The starting design is a nanobody modelled against an ATP-dependent DNA helicase from an unclassified Synechococcus, possibly a single domain of it.

Target: MMDRVLRQLANWPMSKVDLSRGLGQKTVSGQLNKVIRLLLADGSIGYTIPAKPRSRLQRYRLTDKGRGAVRQRRNMDASREETP

Starting nanobody: QVQLQESGGGLVQAGGSLRLSCAASGSISSGDTIGWYRQAPGKQRELVAVILSGETDYADSVKGRFTISRDNAKNTVYLQMDSLRPEDTAVYYCNALLARNYTADYWGQGTQVTVSS

The predicted pose of the binder on its target:
């Protein structure tokens, strides 16, 4: 699940509901909530509106660390190239 | 790359109104998070209002008095400020977080709003 969340956020910032739908879930699951908390604590994702964390317009976004993790997962196509 | 320019600030008596404008040079889209922030002397910068995909959210201190809106044709975001109070005195900043490049925020230079009693 963690990799699928990071891959979705590589396209653009998404709400928790958007991420849930991208996983094929009808509602936000407890597992998705746990993954989001772990990725926030890990520093792989962040908020688009950090000044109001509970804003109803809040989205999640990749950090530079999260972008690096996604790039490493895609490295098979770019194994001959240095990609940060 | 986007440059933001605020305008519309000034001196107004309590109970009055002002309309702030944030003109963008460069493309902004409905998927971008556009907001107004303010900073009073000796205080931290705080969120005032935010707009994303036609939906809005506000700080509790301004809800019902301030309205954020967007004119896509003019590439401009507005903050209508009604029932102004002395505690609304601050420098008001426009901020944009672009969906296509969300690693960097864009900030305007700010416009001063002063509300006299």
């Amino acid at each position: 699940m963690m990799d699928r969340v990071l891959r979705q956020l590589a396209n653009w910032p998404m709400s928790k509901v958007d991420l849930s739908r991208g996983l094929g879930q009808k509602t936000v699951s407890g597992q998705l909530n746990k993954v989001i908390r772990l990725l926030l604590a890990d520093g792989s994702i962040g908020y688009t509106i950090p000044a109001k964390p509970r804003s109803r317009l809040q989205r999640y976004r990749l950090t530079d660390k999260g972008r690096g993790a996604v790039r490493q997962r895609r490295n098979m196509d770019a194994s001959r190239e240095e990609t940060p | 790359q986007v440059q933001l320019q605020e305008s519309g600030g000034g001196l107004v008596q309590a109970g009055g109104s002002l309309r702030l404008s944030c003109a963008a040079s460069g493309s902004i889209s409905s998927g971008d998070t556009i907001g107004w922030y303010r900073q009073a002397p000796g205080k931290q910068r705080e969120l005032v209002a935010v707009i994303l995909s036609g939906e809005t959210d506000y700080a509790d201190s301004v809800k019902g008095r301030f309205t954020i809106s967007r004119d896509n044709a003019k590439n401009t975001v507005y903050l209508q400020m009604d029932s102004l109070r002395p505690e609304d005195t601050a420098v008001y900043y426009c901020n944009a977080l672009l969906a296509r490049n969300y690693t960097a925020d864009y900030w305007g230079q700010g416009t001063q709003v002063t509300v006299s009693s």

Numbering runs sequentially along each chain, without an antibody scheme. Every structure and binding outcome here is computed, and none is measured.

The binder's CDR2 lies along a target loop: its Glu55 and Asp57 form salt bridges with the target's Arg56 and Lys52, and its Leu52 rests on the target's Leu57 and Arg59. Binder Thr33 and Val50 meet the target's Ile49. In CDR3, Leu97 touches the target's Thr48, while Tyr102 settles among its Trp12, Pro13, Arg61, Leu62 and Arg67. This design is the first running best.

## Design 1: Lysine in CDR2

Problem: Binder Leu52 rests on the target's Leu57 and Arg59. What does Leu52 to Lys do?

Solution: The edit is predicted to impair binding severely, and no reliable pose emerges. A positive charge probably sits poorly beside a leucine and an arginine.

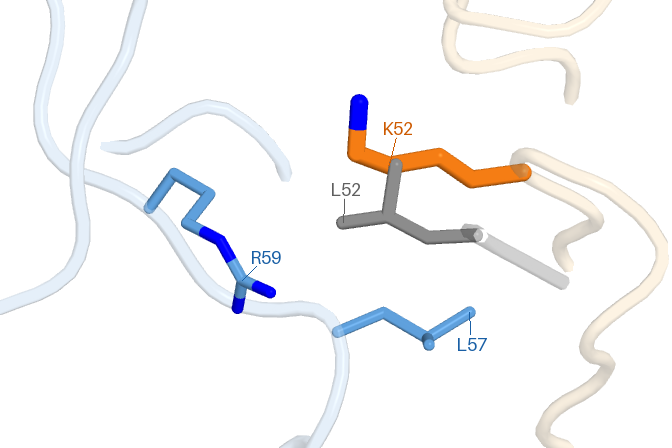
Leu52 to Lys near target Leu57 and Arg59, with the old side chain gray, the new one orange and target residues blue. In every panel, a dashed line is a polar contact in that particular model; the text goes by what most predictions agree on, which may be fewer bonds.

## Design 2: Arginine in CDR3

Problem: Binder Leu97 lies against the target's Thr48. How does Leu97 to Arg fare?

Solution: It comes out behind in the prediction, with its placement uncertain. The likely difficulty is bringing a charge into a nonpolar contact near the target's Arg61.

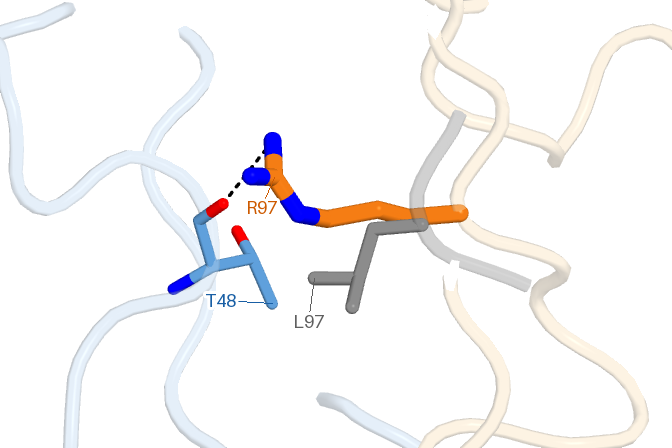
Leu97 to Arg beside target Thr48.

## Design 3: Two CDR2 neighbours

Problem: Binder Asp57 pairs with the target's Lys52, hydrogen-bonds to its Ser55 and touches its Leu57. Binder Tyr58 bonds to that lysine through the backbone. What follows from Asp57 to Leu with Tyr58 to Gly?

Solution: The predicted effect is strongly negative, leaving no trustworthy pose. Leucine cannot form the salt bridge and glycine may loosen the backbone, but their contributions cannot be separated.

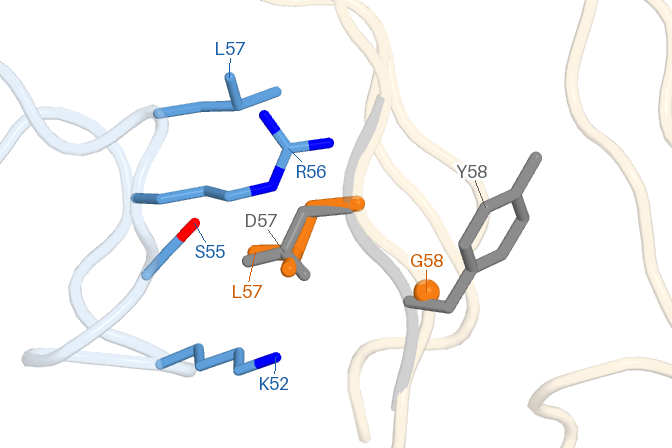
Asp57 to Leu and Tyr58 to Gly, overlaid on the earlier pose, with target Lys52, Ser55, Arg56 and Leu57.

## Design 4: Glycine at 57

Problem: What if Asp57 to Gly alone removes the binder side chain that meets the target's Lys52, Ser55 and Leu57?

Solution: The design falls far behind in the prediction and cannot be placed with confidence. This suggests that the acid's salt bridge and hydrogen bond help anchor CDR2.

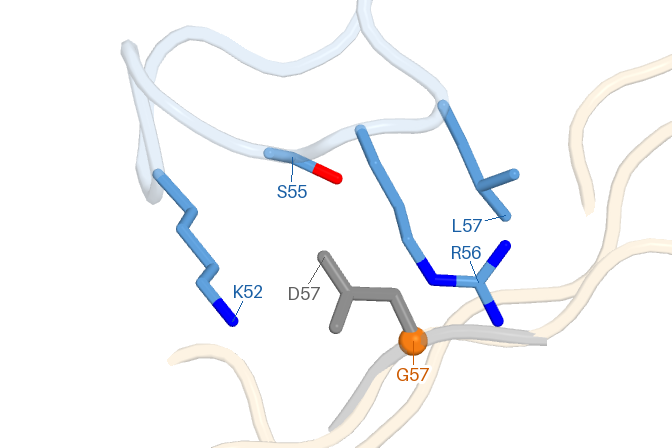
Asp57 to Gly, overlaid on the earlier pose, with target Lys52, Ser55, Arg56 and Leu57.

## Design 5: A leucine isomer

Problem: Leu52 to Ile keeps the size and nonpolar character of the binder residue facing the target's Leu57 and Arg59. Does the branching matter?

Solution: The edit is predicted to impair binding, and the pose is doubtful. Isoleucine branches closer to the backbone, so the site appears sensitive to shape.

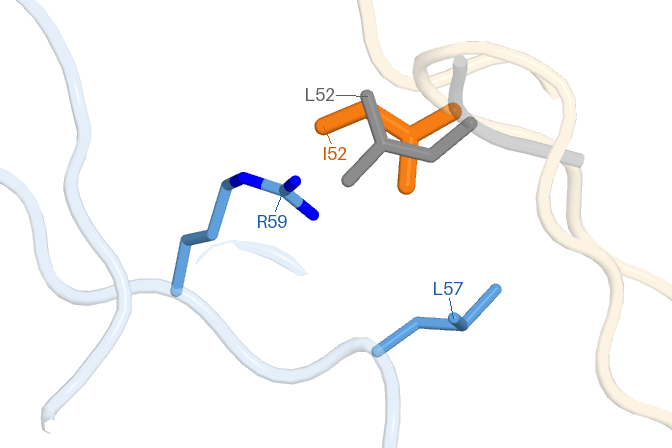
Leu52 to Ile beside target Leu57 and Arg59.

## Design 6: A longer acid

Problem: Asp57 to Glu lengthens the binder's link to the target's Lys52 and Ser55 by one carbon. What changes?

Solution: Predicted binding is about the same, so the running best stays. Glutamate keeps the salt bridge and hydrogen bond and adds a bond to the backbone of target Arg56. Retaining the acid seems to matter more than its length.

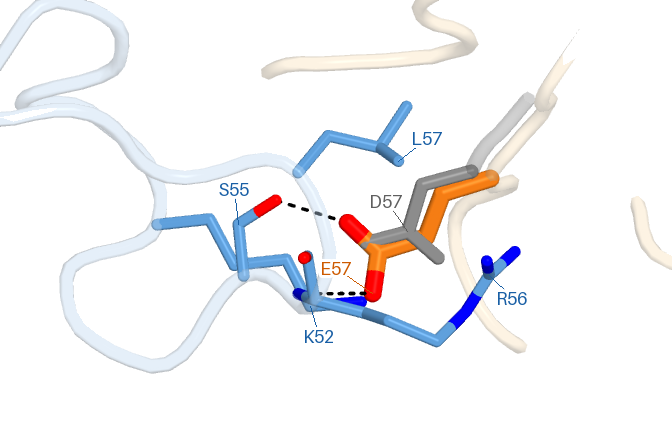
Asp57 to Glu among target Lys52, Ser55, Arg56 and Leu57.

## Design 7: Proline in CDR3

Problem: How does Leu97 to Pro affect the binder where it meets the target's Thr48?

Solution: The predicted effect is negative, with no dependable pose. Proline is nonpolar, but it restricts the backbone and lacks an amide hydrogen, which may distort the base of CDR3.

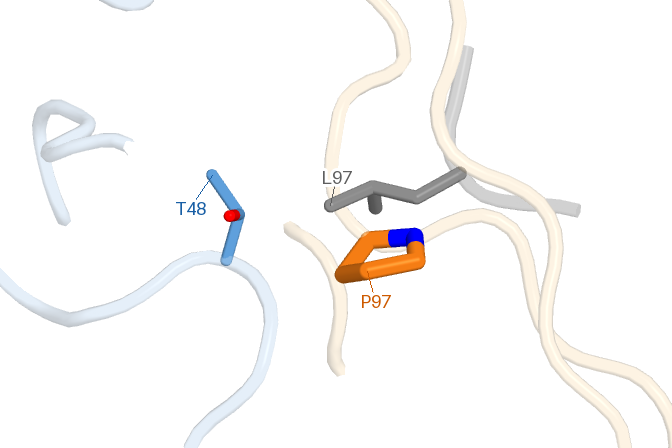
Leu97 to Pro beside target Thr48.

## Design 8: Isoleucine and an amide

Problem: Binder Val50 touches the target's Ile49, and binder Asp57 pairs with the target's Lys52. What do Val50 to Ile and Asp57 to Asn do together?

Solution: They are predicted to impair binding greatly, and the complex is uncertain. Losing the charge at 57 is a plausible cause, though added bulk at 50 could contribute.

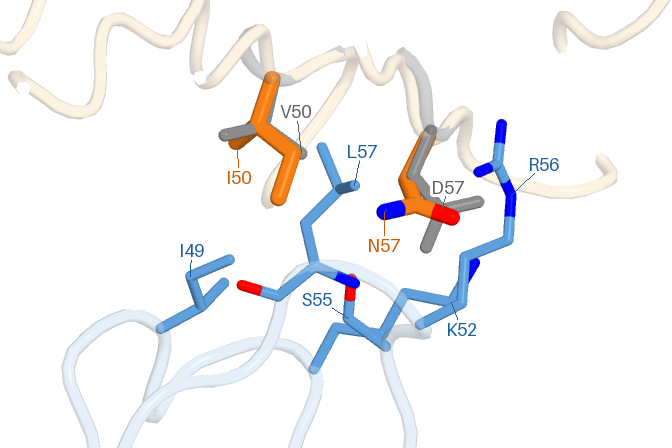
Val50 to Ile and Asp57 to Asn, overlaid on the earlier pose, with target Ile49, Lys52, Ser55, Arg56 and Leu57.

## Design 9: Moving a hydroxyl

Problem: Binder Tyr58 bonds through its backbone to the target's Lys52, while binder Ala99 grazes the target's Trp12 and Pro13. What comes of Tyr58 to Phe with Ala99 to Thr?

Solution: The predicted effect is neutral, and neither edit is kept. Phe58 preserves the backbone bond, which needs no hydroxyl, and Thr99 only brushes Trp12.

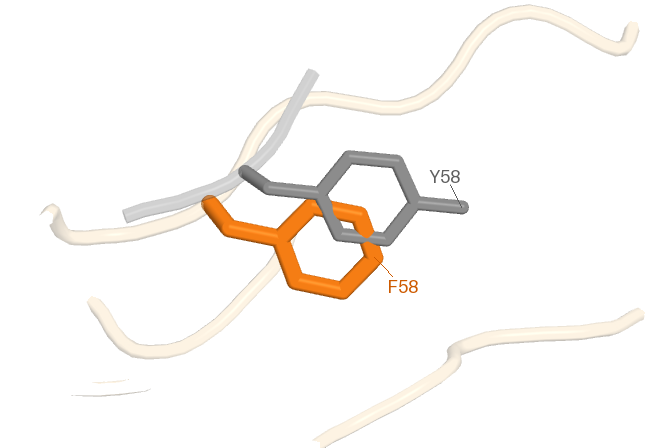
Tyr58 to Phe, with no target residue close enough to be drawn.

## Design 10: An acid and a proline

Problem: Leu52 to Asp puts a binder acid by the target's Leu57 and Arg59. Ala99 to Pro alters a light contact with the target's Trp12 and Pro13. How does the pair fare?

Solution: It comes out far behind in the prediction, without a credible pose. Aspartate may forfeit leucine's packing despite the nearby arginine, or proline may bend CDR3.

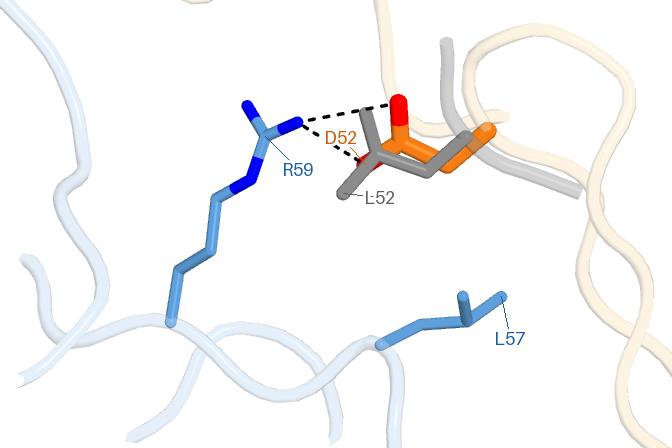
Leu52 to Asp beside target Leu57 and Arg59.

## Design 11: A ring and an amide

Problem: Binder Leu52 contacts the target's Leu57 and Arg59, and binder Thr103 its Arg67. What is the effect of Leu52 to Tyr with Thr103 to Asn?

Solution: The pair is predicted to impair binding, and the pose is unresolved. Tyrosine may be too bulky, but neither edit is tested alone.

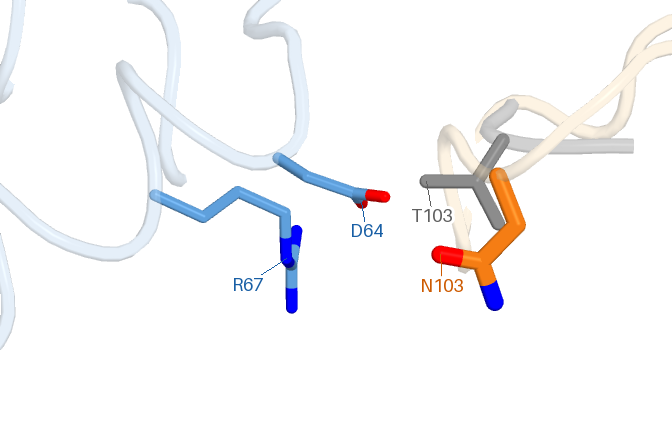
Thr103 to Asn near target Asp64 and Arg67.

## Design 12: An aromatic at 97

Problem: What happens when Leu97 to Phe enlarges the binder side chain against the target's Thr48?

Solution: The edit is predicted to improve binding, and this becomes the running best. Phe97 keeps Thr48 and also reaches the target's Arg61, while binder Thr33, Leu47 and Thr103 pick up target Thr48, Ile49 and Thr63, respectively. A nonpolar side chain that leaves the backbone unconstrained seems to suit this spot.

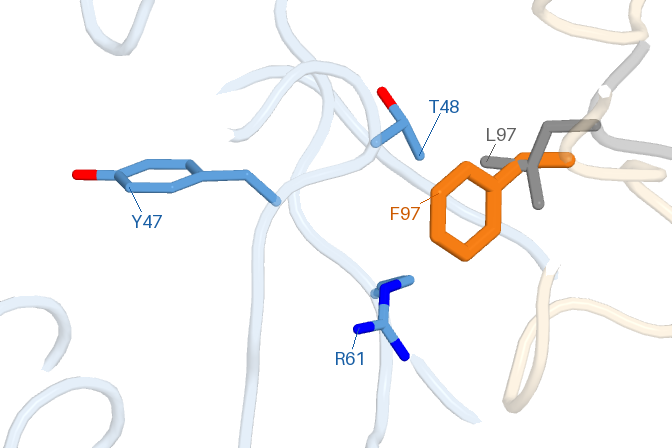
Leu97 to Phe with target Tyr47, Thr48 and Arg61.

## Design 13: Valine and lysine in CDR3

Problem: Binder Phe97 lies on the target's Thr48 and Arg61, and binder Ala99 skims its Asn11, Trp12 and Pro13. What do Phe97 to Val and Ala99 to Lys bring?

Solution: The predicted effect is positive, and both edits enter the running best. Val97 holds both contacts, so a ring appears unnecessary, and Lys99 lies against Trp12, whose aromatic face may suit a long cationic chain. Binder Asp105 gains a salt bridge to Arg61, while binder Thr103 loses its backbone bond there. Neither edit can claim the gain alone.

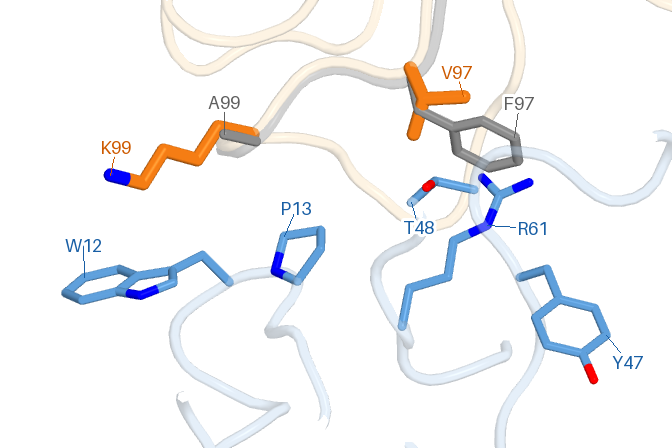
Phe97 to Val and Ala99 to Lys with target Trp12, Pro13, Tyr47, Thr48 and Arg61.

## Design 14: Tryptophan in CDR2

Problem: Asp57 to Trp offers the target's Lys52, Ser55 and Leu57 a broad ring in place of the binder's acid. How does that trade go?

Solution: The prediction puts it far behind, with no convincing pose. The missing charge again seems important, and crowding may add to the cost.

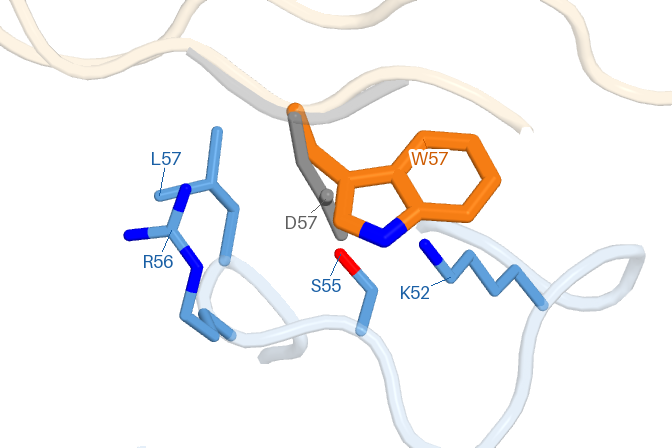
Asp57 to Trp, overlaid on the earlier pose, with target Lys52, Ser55, Arg56 and Leu57.

## Design 15: Two shorter side chains

Problem: Binder Leu52 touches the target's Leu57 and Arg59, while binder Glu55 now only grazes its Arg56 and Leu57. What follows from Leu52 to Val with Glu55 to Asp?

Solution: The predicted effect is strongly negative. Both new residues touch target Leu57, but position 52 no longer reaches Arg59. That loss may matter, although the shorter acid could share responsibility.

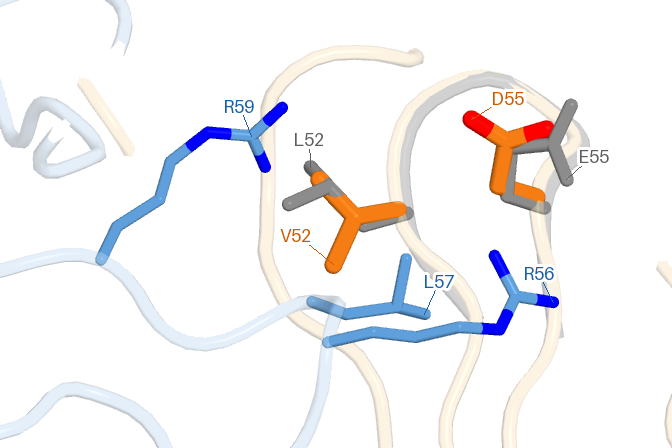
Leu52 to Val and Glu55 to Asp with target Arg56, Leu57 and Arg59.

## Design 16: Tyrosine at 105

Problem: Binder Asp105 forms a salt bridge with the target's Arg61. What does Asp105 to Tyr do?

Solution: It comes out ahead in the prediction and becomes the running best. Tyr105 presses against the target's Pro50 and Arg61 and hydrogen-bonds to Arg61 and the backbone of target Tyr47. Binder Tyr37 also meets Pro50, and binder Thr103 regains its backbone bond to Arg61, though Val97 loses touch with that arginine. Packing plus hydrogen bonding apparently outweighs the salt bridge.

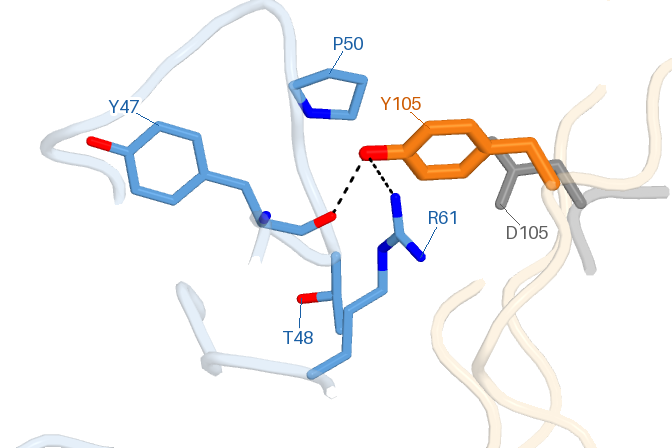
Asp105 to Tyr with target Tyr47, Thr48, Pro50 and Arg61.

## Design 17: Leucine and glutamate in CDR3

Problem: Binder Thr103 hydrogen-bonds to the target's Arg61, Asp64 and Arg67, and binder Tyr105 engages its Tyr47, Pro50 and Arg61. How do Thr103 to Leu and Tyr105 to Glu fare?

Solution: They are predicted to impair binding sharply. Leu103 makes only glancing contacts, and Glu105 forms a salt bridge with Arg61 but gives up the ring's packing. Lost hydrogen bonds at either position could explain the drop.

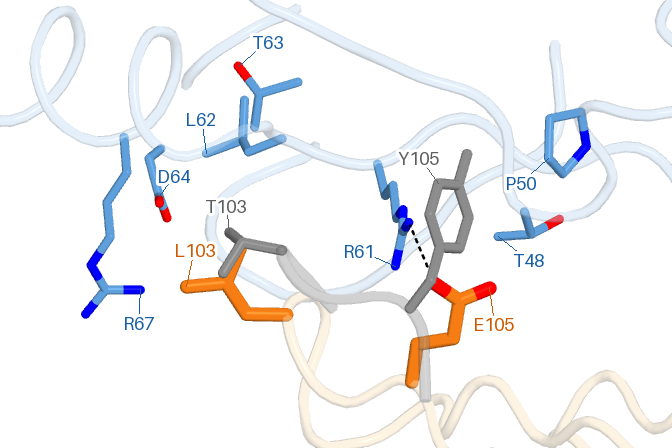
Thr103 to Leu and Tyr105 to Glu with target Thr48, Pro50, Arg61, Asp64 and Arg67.

## Design 18: Tyrosine and lysine in CDR2

Problem: Binder Leu52 now rests on the target's Arg59, and binder Tyr58 keeps its backbone bond to the target's Lys52. What results from Leu52 to Tyr with Tyr58 to Lys?

Solution: The design lands far behind in the prediction, its pose in doubt. The ring may fit poorly, or the added charge may repel the target's lysine.

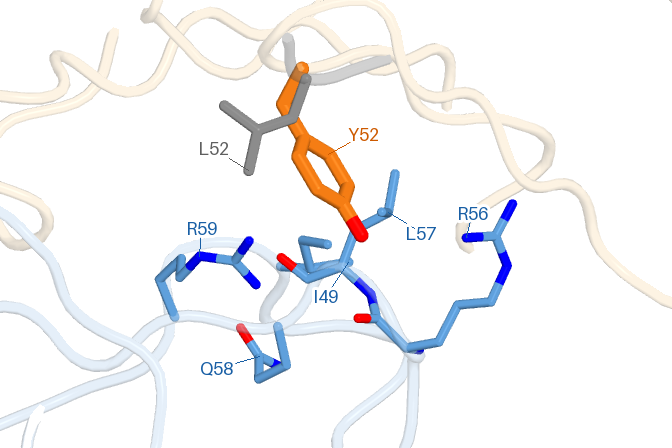
Leu52 to Tyr, overlaid on the earlier pose, near target Ile49, Arg56, Leu57 and Arg59.

## What the target wants

Design 16 is the best overall, carrying Leu97 to Val, Ala99 to Lys and Asp105 to Tyr. It is predicted to bind far better than the start, with a confidently modelled interface.

Its sequence: QVQLQESGGGLVQAGGSLRLSCAASGSISSGDTIGWYRQAPGKQRELVAVILSGETDYADSVKGRFTISRDNAKNTVYLQMDSLRPEDTAVYYCNAVLKRNYTAYYWGQGTQVTVSS

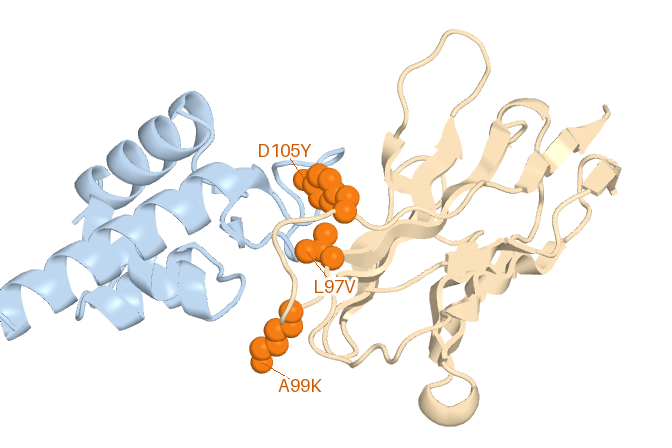
The whole final complex, with the target pale blue, the binder pale orange and side chains that differ from the start as orange spheres.

In CDR2, the predictions favor an acid, aspartate or glutamate, at binder position 57 to meet the target's Lys52 and Ser55. They favor leucine at 52 against the target's Arg59, since every design that replaces it falls behind.

In CDR3, they favor nonpolar phenylalanine or valine at 97 against the target's Thr48, with valine tested only alongside Lys99 on the target's Trp12. At 105 they prefer tyrosine, which both packs and hydrogen-bonds around the target's Pro50 and Arg61, to an acid. Binder Thr103 supplies hydrogen bonds to the target's Asp64 and Arg67, and binder Tyr102, never edited, remains seated by the target's Trp12, Pro13 and Leu62.

The predictions argue against removing the charge at 57, reshaping the leucine at 52, or putting arginine or proline at 97.